# Shaping a nanobody against a Nostocales toxin-antitoxin repressor

The target is the cytotoxic translational repressor of a toxin-antitoxin stability system from Nostocales.

Target sequence: MSERYTLRIAKTAEKDLLDLRPKQYKQVVSKILSLQGHPRPQDYAALKGYQGGYRIDQGEYRILYTIDDDNKLVDVFRVGKRNDDEVYKNL

Starting nanobody, numbered sequentially along the chain: QVQLQESGGGLVQPGGSLRLSCAASGLTSNIVVMSWYRQAPGKERELVATTGPGGRYTQYADSVKGRFTISRDNAKNTVSLQMNSLKPEDTAVYYCNLFRLEGGGVGDYWGQGTQVTVSS

Predicted complex (target, then binder):
């Protein structure tokens, strides 16, 4: 069996999810859940200017998260449009 | 345990109106998508109307746009579907659906359905 990471959703990401349209919410949620089995998918990238942070995209949306391999934890902390600097606000 | 209870179905003449309601119990968060689906005999279940988490955005099937309105009361965890200008092709069992991110997975919950019959 593949080793599975524990998923946590920070309050900031929870608030971000409230702004999604229904279809995008379902797609973003599915993408977030995939990180539990594969925290470094092929297209992930490190965040510039935010040490330990990573990003992945789902359609127009960008998901920001951290990986803790020692504790097998993925912490999603922002969700926003990938062409909008607002997703990086208050990092 | 999340449970959904629909109400408001019935028999109505073409051109008439009905208001469906769905109450969700067992919720600890309103970060959920709530939707109405319908299924006519011999057909696949289809999306009718949906509202996003927080109730800010809605989407409708093309066949019901302008006639149906979904609304949501987050304080009561209730979603309603106002159905106006009903047509015989709206005859179906209508289901309430709730979709959410849960710890470790997806919560995808369905009510038992309520019958809407539009006689012609």
């Amino acid at each position: 069996m593949s080793e599975r990471y524990t998923l946590r959703i920070a309050k900031t990401a929870e608030k971000d999810l409230l702004d999604l349209r229904p279809k995008q919410y379902k797609q973003v949620v599915s993408k977030i859940l995939s990180l539990q089995g594969h925290p470094r998918p092929q297209d992930y990238a490190a965040l510039k200017g935010y040490q330990g942070g990573y990003r992945i995209d789902q359609g127009e949306y960008r998901i920001l998260y951290t990986i803790d391999d020692d504790n097998k934890l993925v912490d999603v902390f922002r969700v926003g449009k990938r062409n909008d600097d607002e997703v990086y606000k208050n990092l | 345990q999340v449970q959904l209870q629909e109400s408001g179905g019935g028999l109505v003449q073409p051109g008439g109106s009905l208001r469906l309601s769905c109450a969700a119990s067992g919720l600890t968060s309103n970060i959920v998508v709530m939707s109405w689906y319908r299924q006519a005999p011999g057909k696949e279940r289809e999306l009718v109307a949906t509202t996003g988490p927080g109730g800010r955005y809605t989407q409708y099937a093309d066949s019901v746009k302008g006639r149906f309105t979904i609304s949501r009361d987050n304080a009561k965890n209730t979603v309603s579907l106002q159905m106006n200008s009903l047509k015989p092709e709206d005859t179906a069992v209508y289901y309430c659906n709730l979709f959410r991110l849960e710890g470790g997975g997806v919560g995808d919950y369905w009510g038992q359905g309520t019958q809407v019959t539009v006689s012609s």

Nothing here was measured in a lab: every structure and outcome is computed.

## Around the target's P22 and Y25

The binder's V33 rests against target P22, Y25 and K26, its Y57 meets L20 and R21, and its R100 grazes Y25. Do V33E, Y57K and R100K damage the interface?

Result: Yes, binding likely suffers badly. No reliable pose emerges. Burying a charge at 33 could be costly, though no single replacement can be blamed.

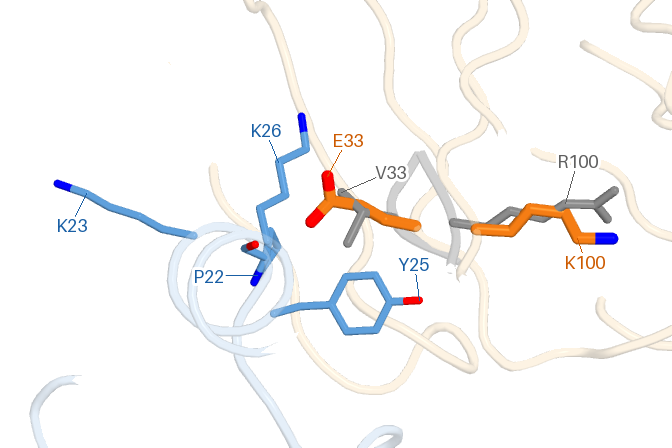
V33E and R100K near target P22, K23, Y25 and K26, with old side chains gray, new ones orange and target residues blue. In every panel, a dashed line is a polar contact in that particular model; a bond that most other predictions lack is treated as absent in the text.

Binder I31 touches target E14, L17 and L18, with a backbone hydrogen bond to Y25, while G105 brushes L33. Does a variant with I31Y and G105N outperform the starting design?

Result: No, it is predicted to underperform by far. The binder cannot be placed confidently, perhaps because tyrosine is too bulky for 31.

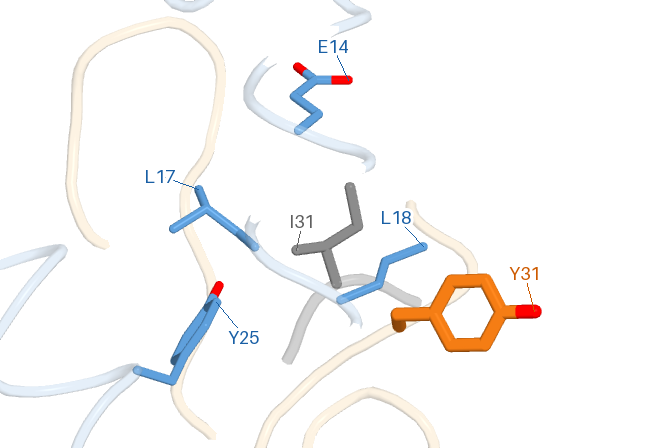
I31Y beside target E14, L17, L18 and Y25.

Binder I31 lies by target L17 and L18, S35 has no steady contact, and V106 leans on L33. Is binding better after I31L, S35D and V106I?

Result: No, it is predicted to be worse. L31 and I106 keep their partners and D35 gains a salt bridge to target K26, but binder L101 loses its backbone hydrogen bond to Y25. That loss may outweigh the new charge pair.

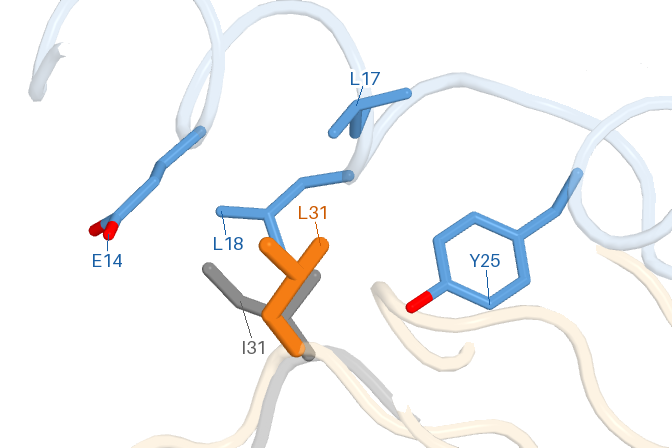
I31L among target E14, L17, L18 and Y25.

## The CDR2 and CDR3 contacts

Binder L101 nestles against target I9, V29 and L33, and its backbone bonds to Y25. What does L101F do to target engagement?

Result: It probably weakens it. F101 also reaches target L7, and binder Q59 meets P22, but the hydrogen bond disappears. The ring may push the loop out of position.

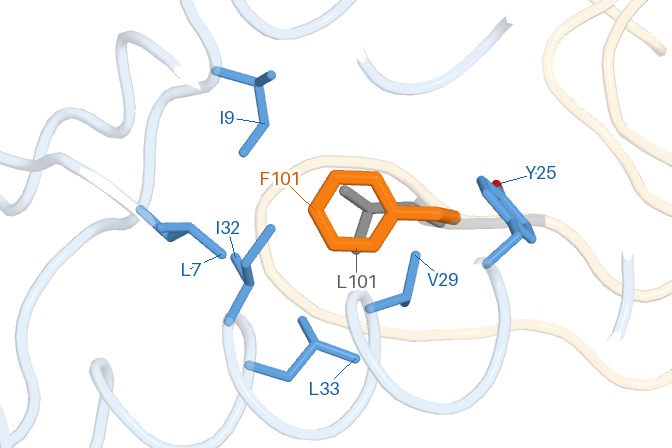
L101F with target L7, I9, Y25, V29, I32 and L33.

Binder P53 sits against target L18 and Y25, Y57 against L20 and R21, and G105 near L33. Do P53R, Y57E and G105A harm the interface?

Result: Yes, predicted binding falls steeply. With no dependable pose, one can only suspect that charges suit these packing positions poorly.

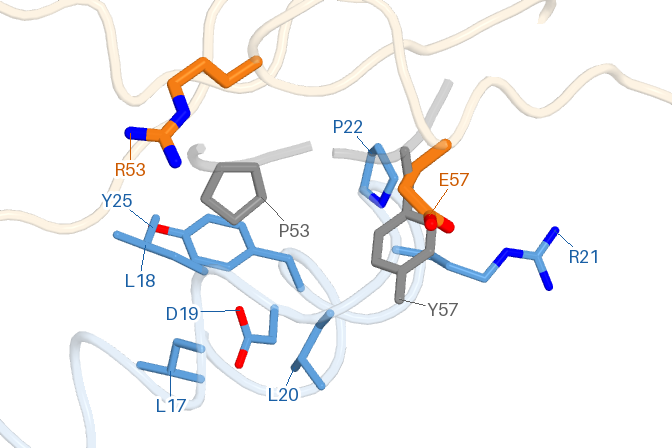
Y57E and P53R by target L17 through P22 and Y25.

Binder G52 skims target L20 and P22, as G105 does L33. Does the variant with G52L and G105S beat the starting design?

Result: No, it is expected to fall far behind. The pose becomes uncertain, possibly because leucine needs more room than 52 offers.

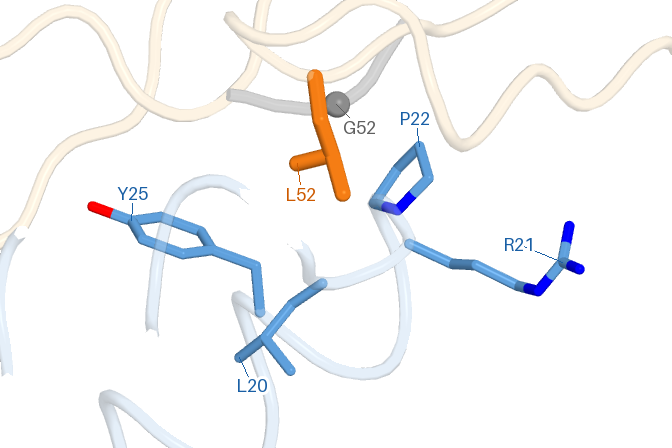
G52L, overlaid on the earlier design's pose, near target L20, R21, P22 and Y25.

Binder N97 grazes target K26, F99 covers Y25, K26 and V29, and G104's backbone bonds to R4. Is binding better after N97W, F99Y and G104I?

Result: No, it is predicted to be much worse. No trustworthy pose remains. All three add bulk, so crowding in CDR3 is plausible.

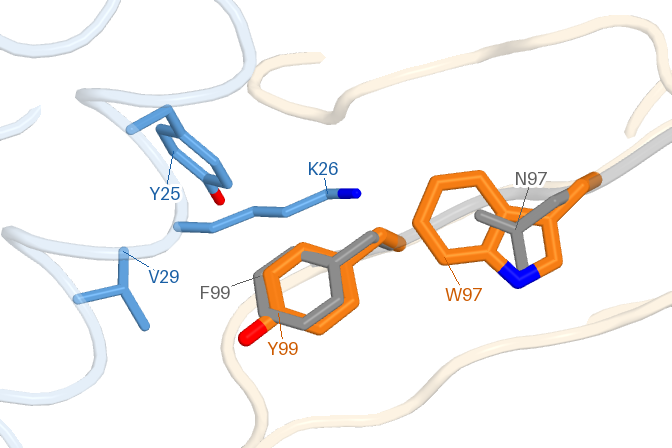
F99Y and N97W near target Y25, K26 and V29.

Binder F99 lies across the target helix at Y25, K26 and V29. What follows from F99W alone?

Result: Engagement is probably stronger, making this the best design so far. W99 keeps the same partners, although binder V106 leaves L33. The broader ring likely covers the helix more fully.

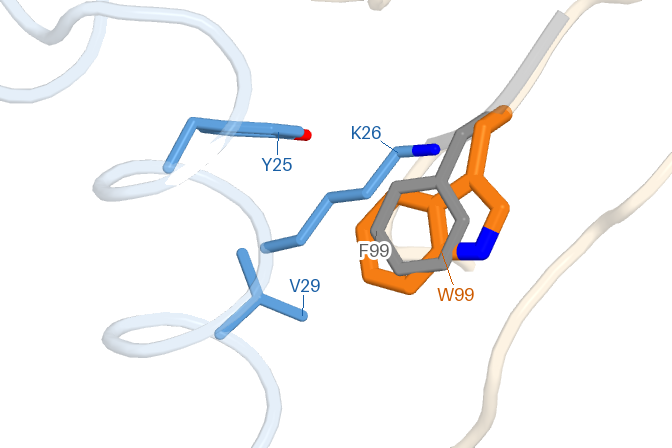
F99W against target Y25, K26 and V29.

## Along the target's L18

Binder N30 brushes target L18, P53 touches L18 and Y25, and L101 meets I9, V29 and L33. Do N30Y, P53L and L101M damage the F99W design?

Result: Yes, binding likely suffers heavily. Y30 finds no steady partner. L53 and M101 keep their neighbours, but backbone hydrogen bonds vanish from binder 101 to Y25 and from binder G54 to L18, suggesting that the loops shift.

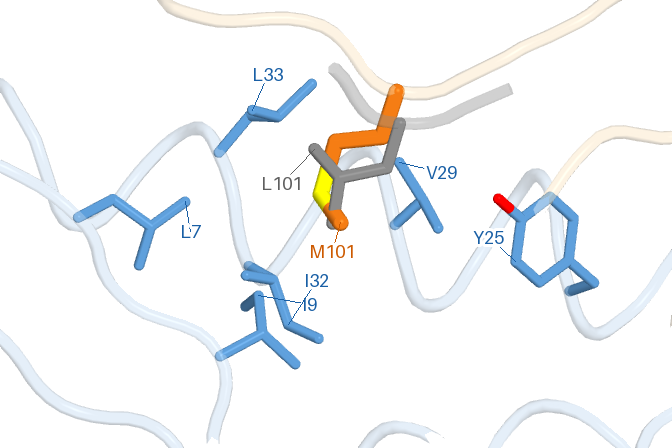
L101M with target L7, I9, Y25, V29, I32 and L33.

Binder I31 now touches target E14, L18 and Y25, and G105 skims L33. Does a variant with I31V and G105T outperform the best design so far?

Result: Yes, it is predicted to, and both replacements carry forward. V31 trades E14 for L17 and keeps its backbone bond to Y25, while T105 hardly meets L33. Valine may fit the leucines more snugly, but threonine could also contribute.

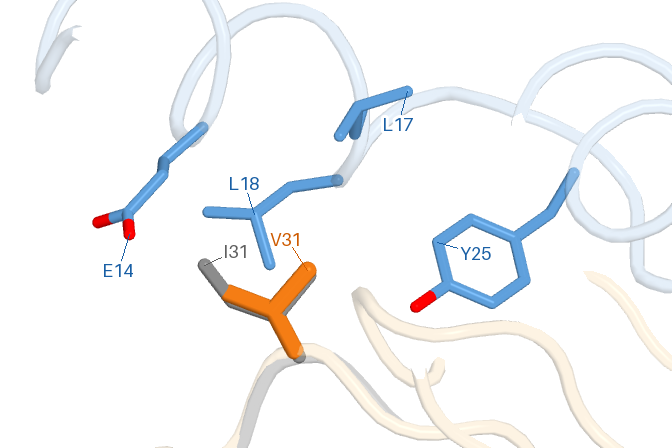
I31V beside target E14, L17, L18 and Y25.

Binder P53 rests on target L18 and Y25. Is binding better after P53V?

Result: No, computed binding is far worse. V53 has the same partners, but binder Y57 loses contact with D19. Proline's rigid ring probably holds CDR2 in shape.

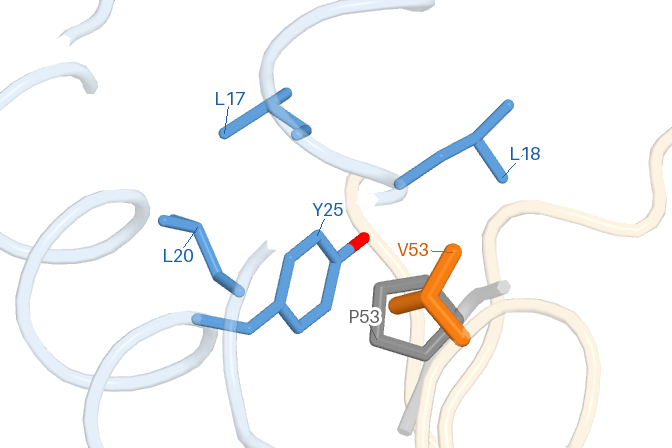
P53V near target L17, L18, L20 and Y25.

## Positions 31 and 52

Binder G52 makes only glancing contact with target L20 and P22. How does G52S affect engagement?

Result: It probably weakens it. S52 settles against P22, so the contacts do not explain the decline.

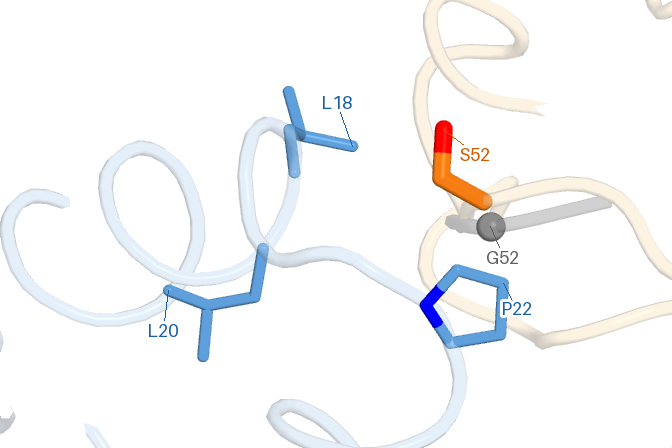
G52S near target L18, L20 and P22.

Binder V31 meets target L17, L18 and Y25, G52 skims L20 and P22, and R100 grazes Y25. Do V31L, G52S and R100G together hurt the interface?

Result: No, binding likely benefits, and this becomes the best design so far. L31 touches E14 and L18 and retains the Y25 backbone bond, S52 meets P22, and G100 stays marginal. Since G52S alone fared worse, the gain presumably depends on one or both accompanying replacements.

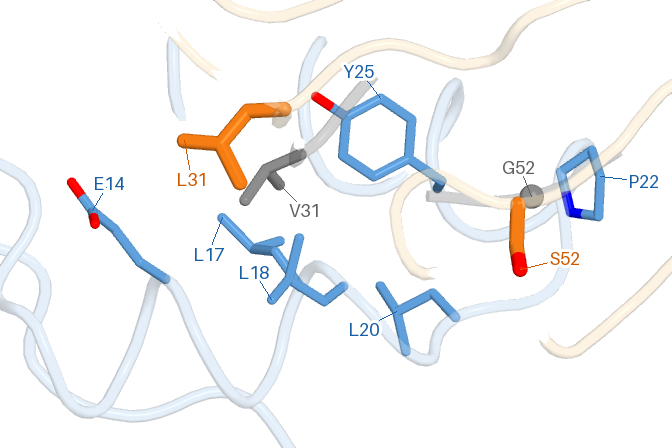
V31L and G52S with target E14, L17, L18, L20, P22 and Y25.

Binder L31 lies against target E14 and L18, and S52 against P22. Does the variant with L31M and S52Y surpass the best design so far?

Result: No, it is predicted to do far worse. No convincing pose forms, again hinting at limited space around 52, though methionine may share the blame.

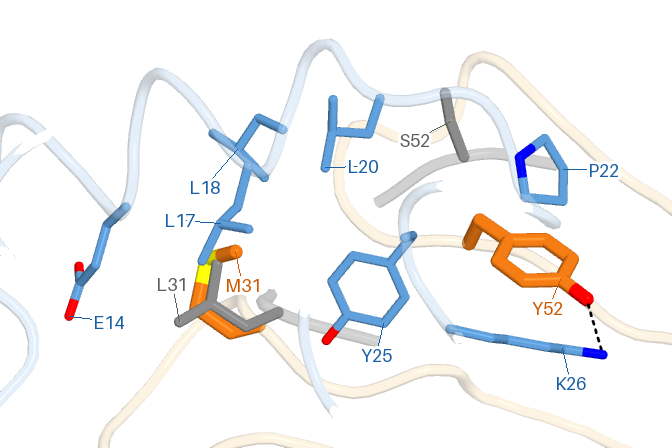
L31M and S52Y near target E14, L17, L18, L20, P22, Y25 and K26.

## Polar and nonpolar contacts across the loops

Binder R56 forms a salt bridge with target D19. Is binding better after R56G?

Result: Not better; predicted binding is about unchanged, and R56 stays. G56 has no steady contact, so the bridge seems to add little, perhaps because water competes for the charges.

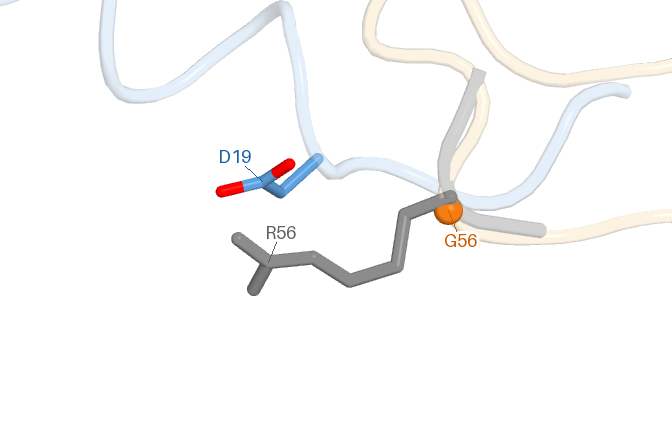
R56G beside target D19.

Binder V33 touches target P22, Y25 and K26, G54 bonds backbone to backbone with L18, and L101 meets I9, V29 and L33. What do V33T, G54N and L101Q do to engagement?

Result: They probably weaken it greatly. T33 loses K26, N54 touches L18 without the hydrogen bond, and Q101 loses both L33 and the Y25 bond, although binder V106 regains L33. Polar side chains likely suit these largely nonpolar surfaces poorly.

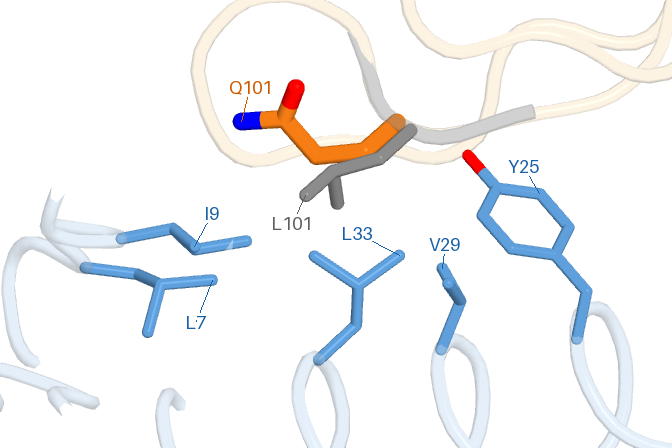
L101Q with target L7, I9, Y25, V29 and L33.

Binder V32 grazes target Y25, L101's backbone bonds to Y25, and G104's now bonds to Q36. Do V32T, L101M and G104F damage the interface?

Result: Yes, binding likely suffers. T32 remains peripheral, and F104 keeps its bond while adding contact with target T6, L7 and Q36. M101 keeps I9, V29 and L33 but again lacks the Y25 bond, which may matter more than the added surface.

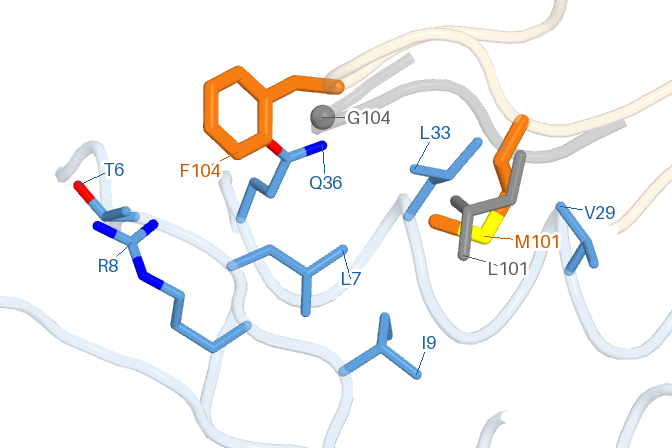
L101M and G104F near target T6, L7, R8, I9, V29, L33 and Q36.

Binder S52 rests against target P22. Does S52W outperform the best design so far?

Result: No, it is predicted to underperform severely. W52 reaches P22, Y25 and K26, and binder L31, Y57 and V106 gain contacts. However, binder V33 loses P22 and K26, and T50 loses P22. The large ring appears to displace its well-fitted neighbours.

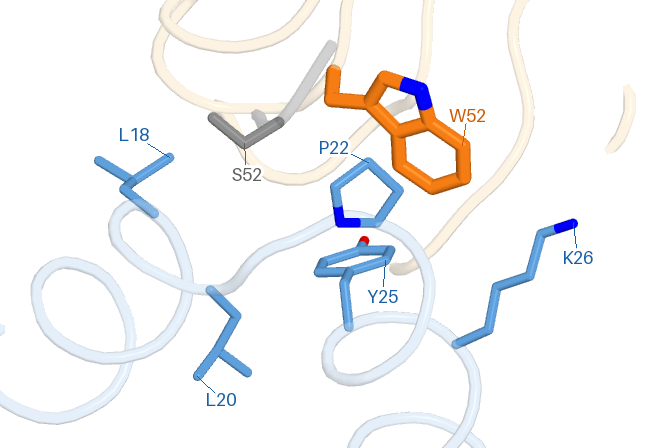
S52W among target L18, L20, P22, Y25 and K26.

## What this target wants

The best design overall carries I31L, G52S, F99W, R100G and G105T. It is predicted to bind far better than the starting nanobody, with a confidently modelled interface.

Final sequence: QVQLQESGGGLVQPGGSLRLSCAASGLTSNLVVMSWYRQAPGKERELVATTSPGGRYTQYADSVKGRFTISRDNAKNTVSLQMNSLKPEDTAVYYCNLWGLEGGTVGDYWGQGTQVTVSS

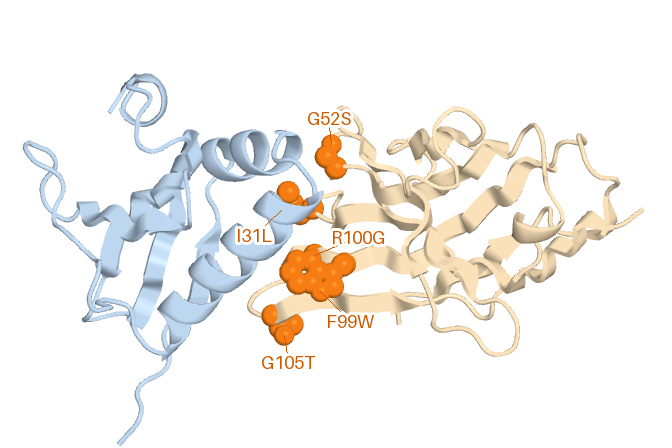
The final complex, with the target pale blue, the binder pale orange and side chains that differ from the start as orange spheres.

The predictions favor nonpolar packing around target L18, P22, Y25 and V29, anchored by backbone hydrogen bonds. On the binder, that means tryptophan at 99, a modest aliphatic residue at 31 and proline at 53. Leucine suits 101, between target I9, V29 and L33: every alternative with a reliable pose lost the bond to Y25.

They also favor keeping binder V33 and T50 on target P22, Y57 by D19 and R21, and the glycines at 54 and 104 that bond to L18 and Q36, though these were never varied alone. Position 52 should stay small, with serine favored only in combination. The R56 salt bridge looks optional.

Avoid bulk at 52, be wary of polar or charged residues at the nonpolar contacts, and distrust any new contact that costs a backbone hydrogen bond.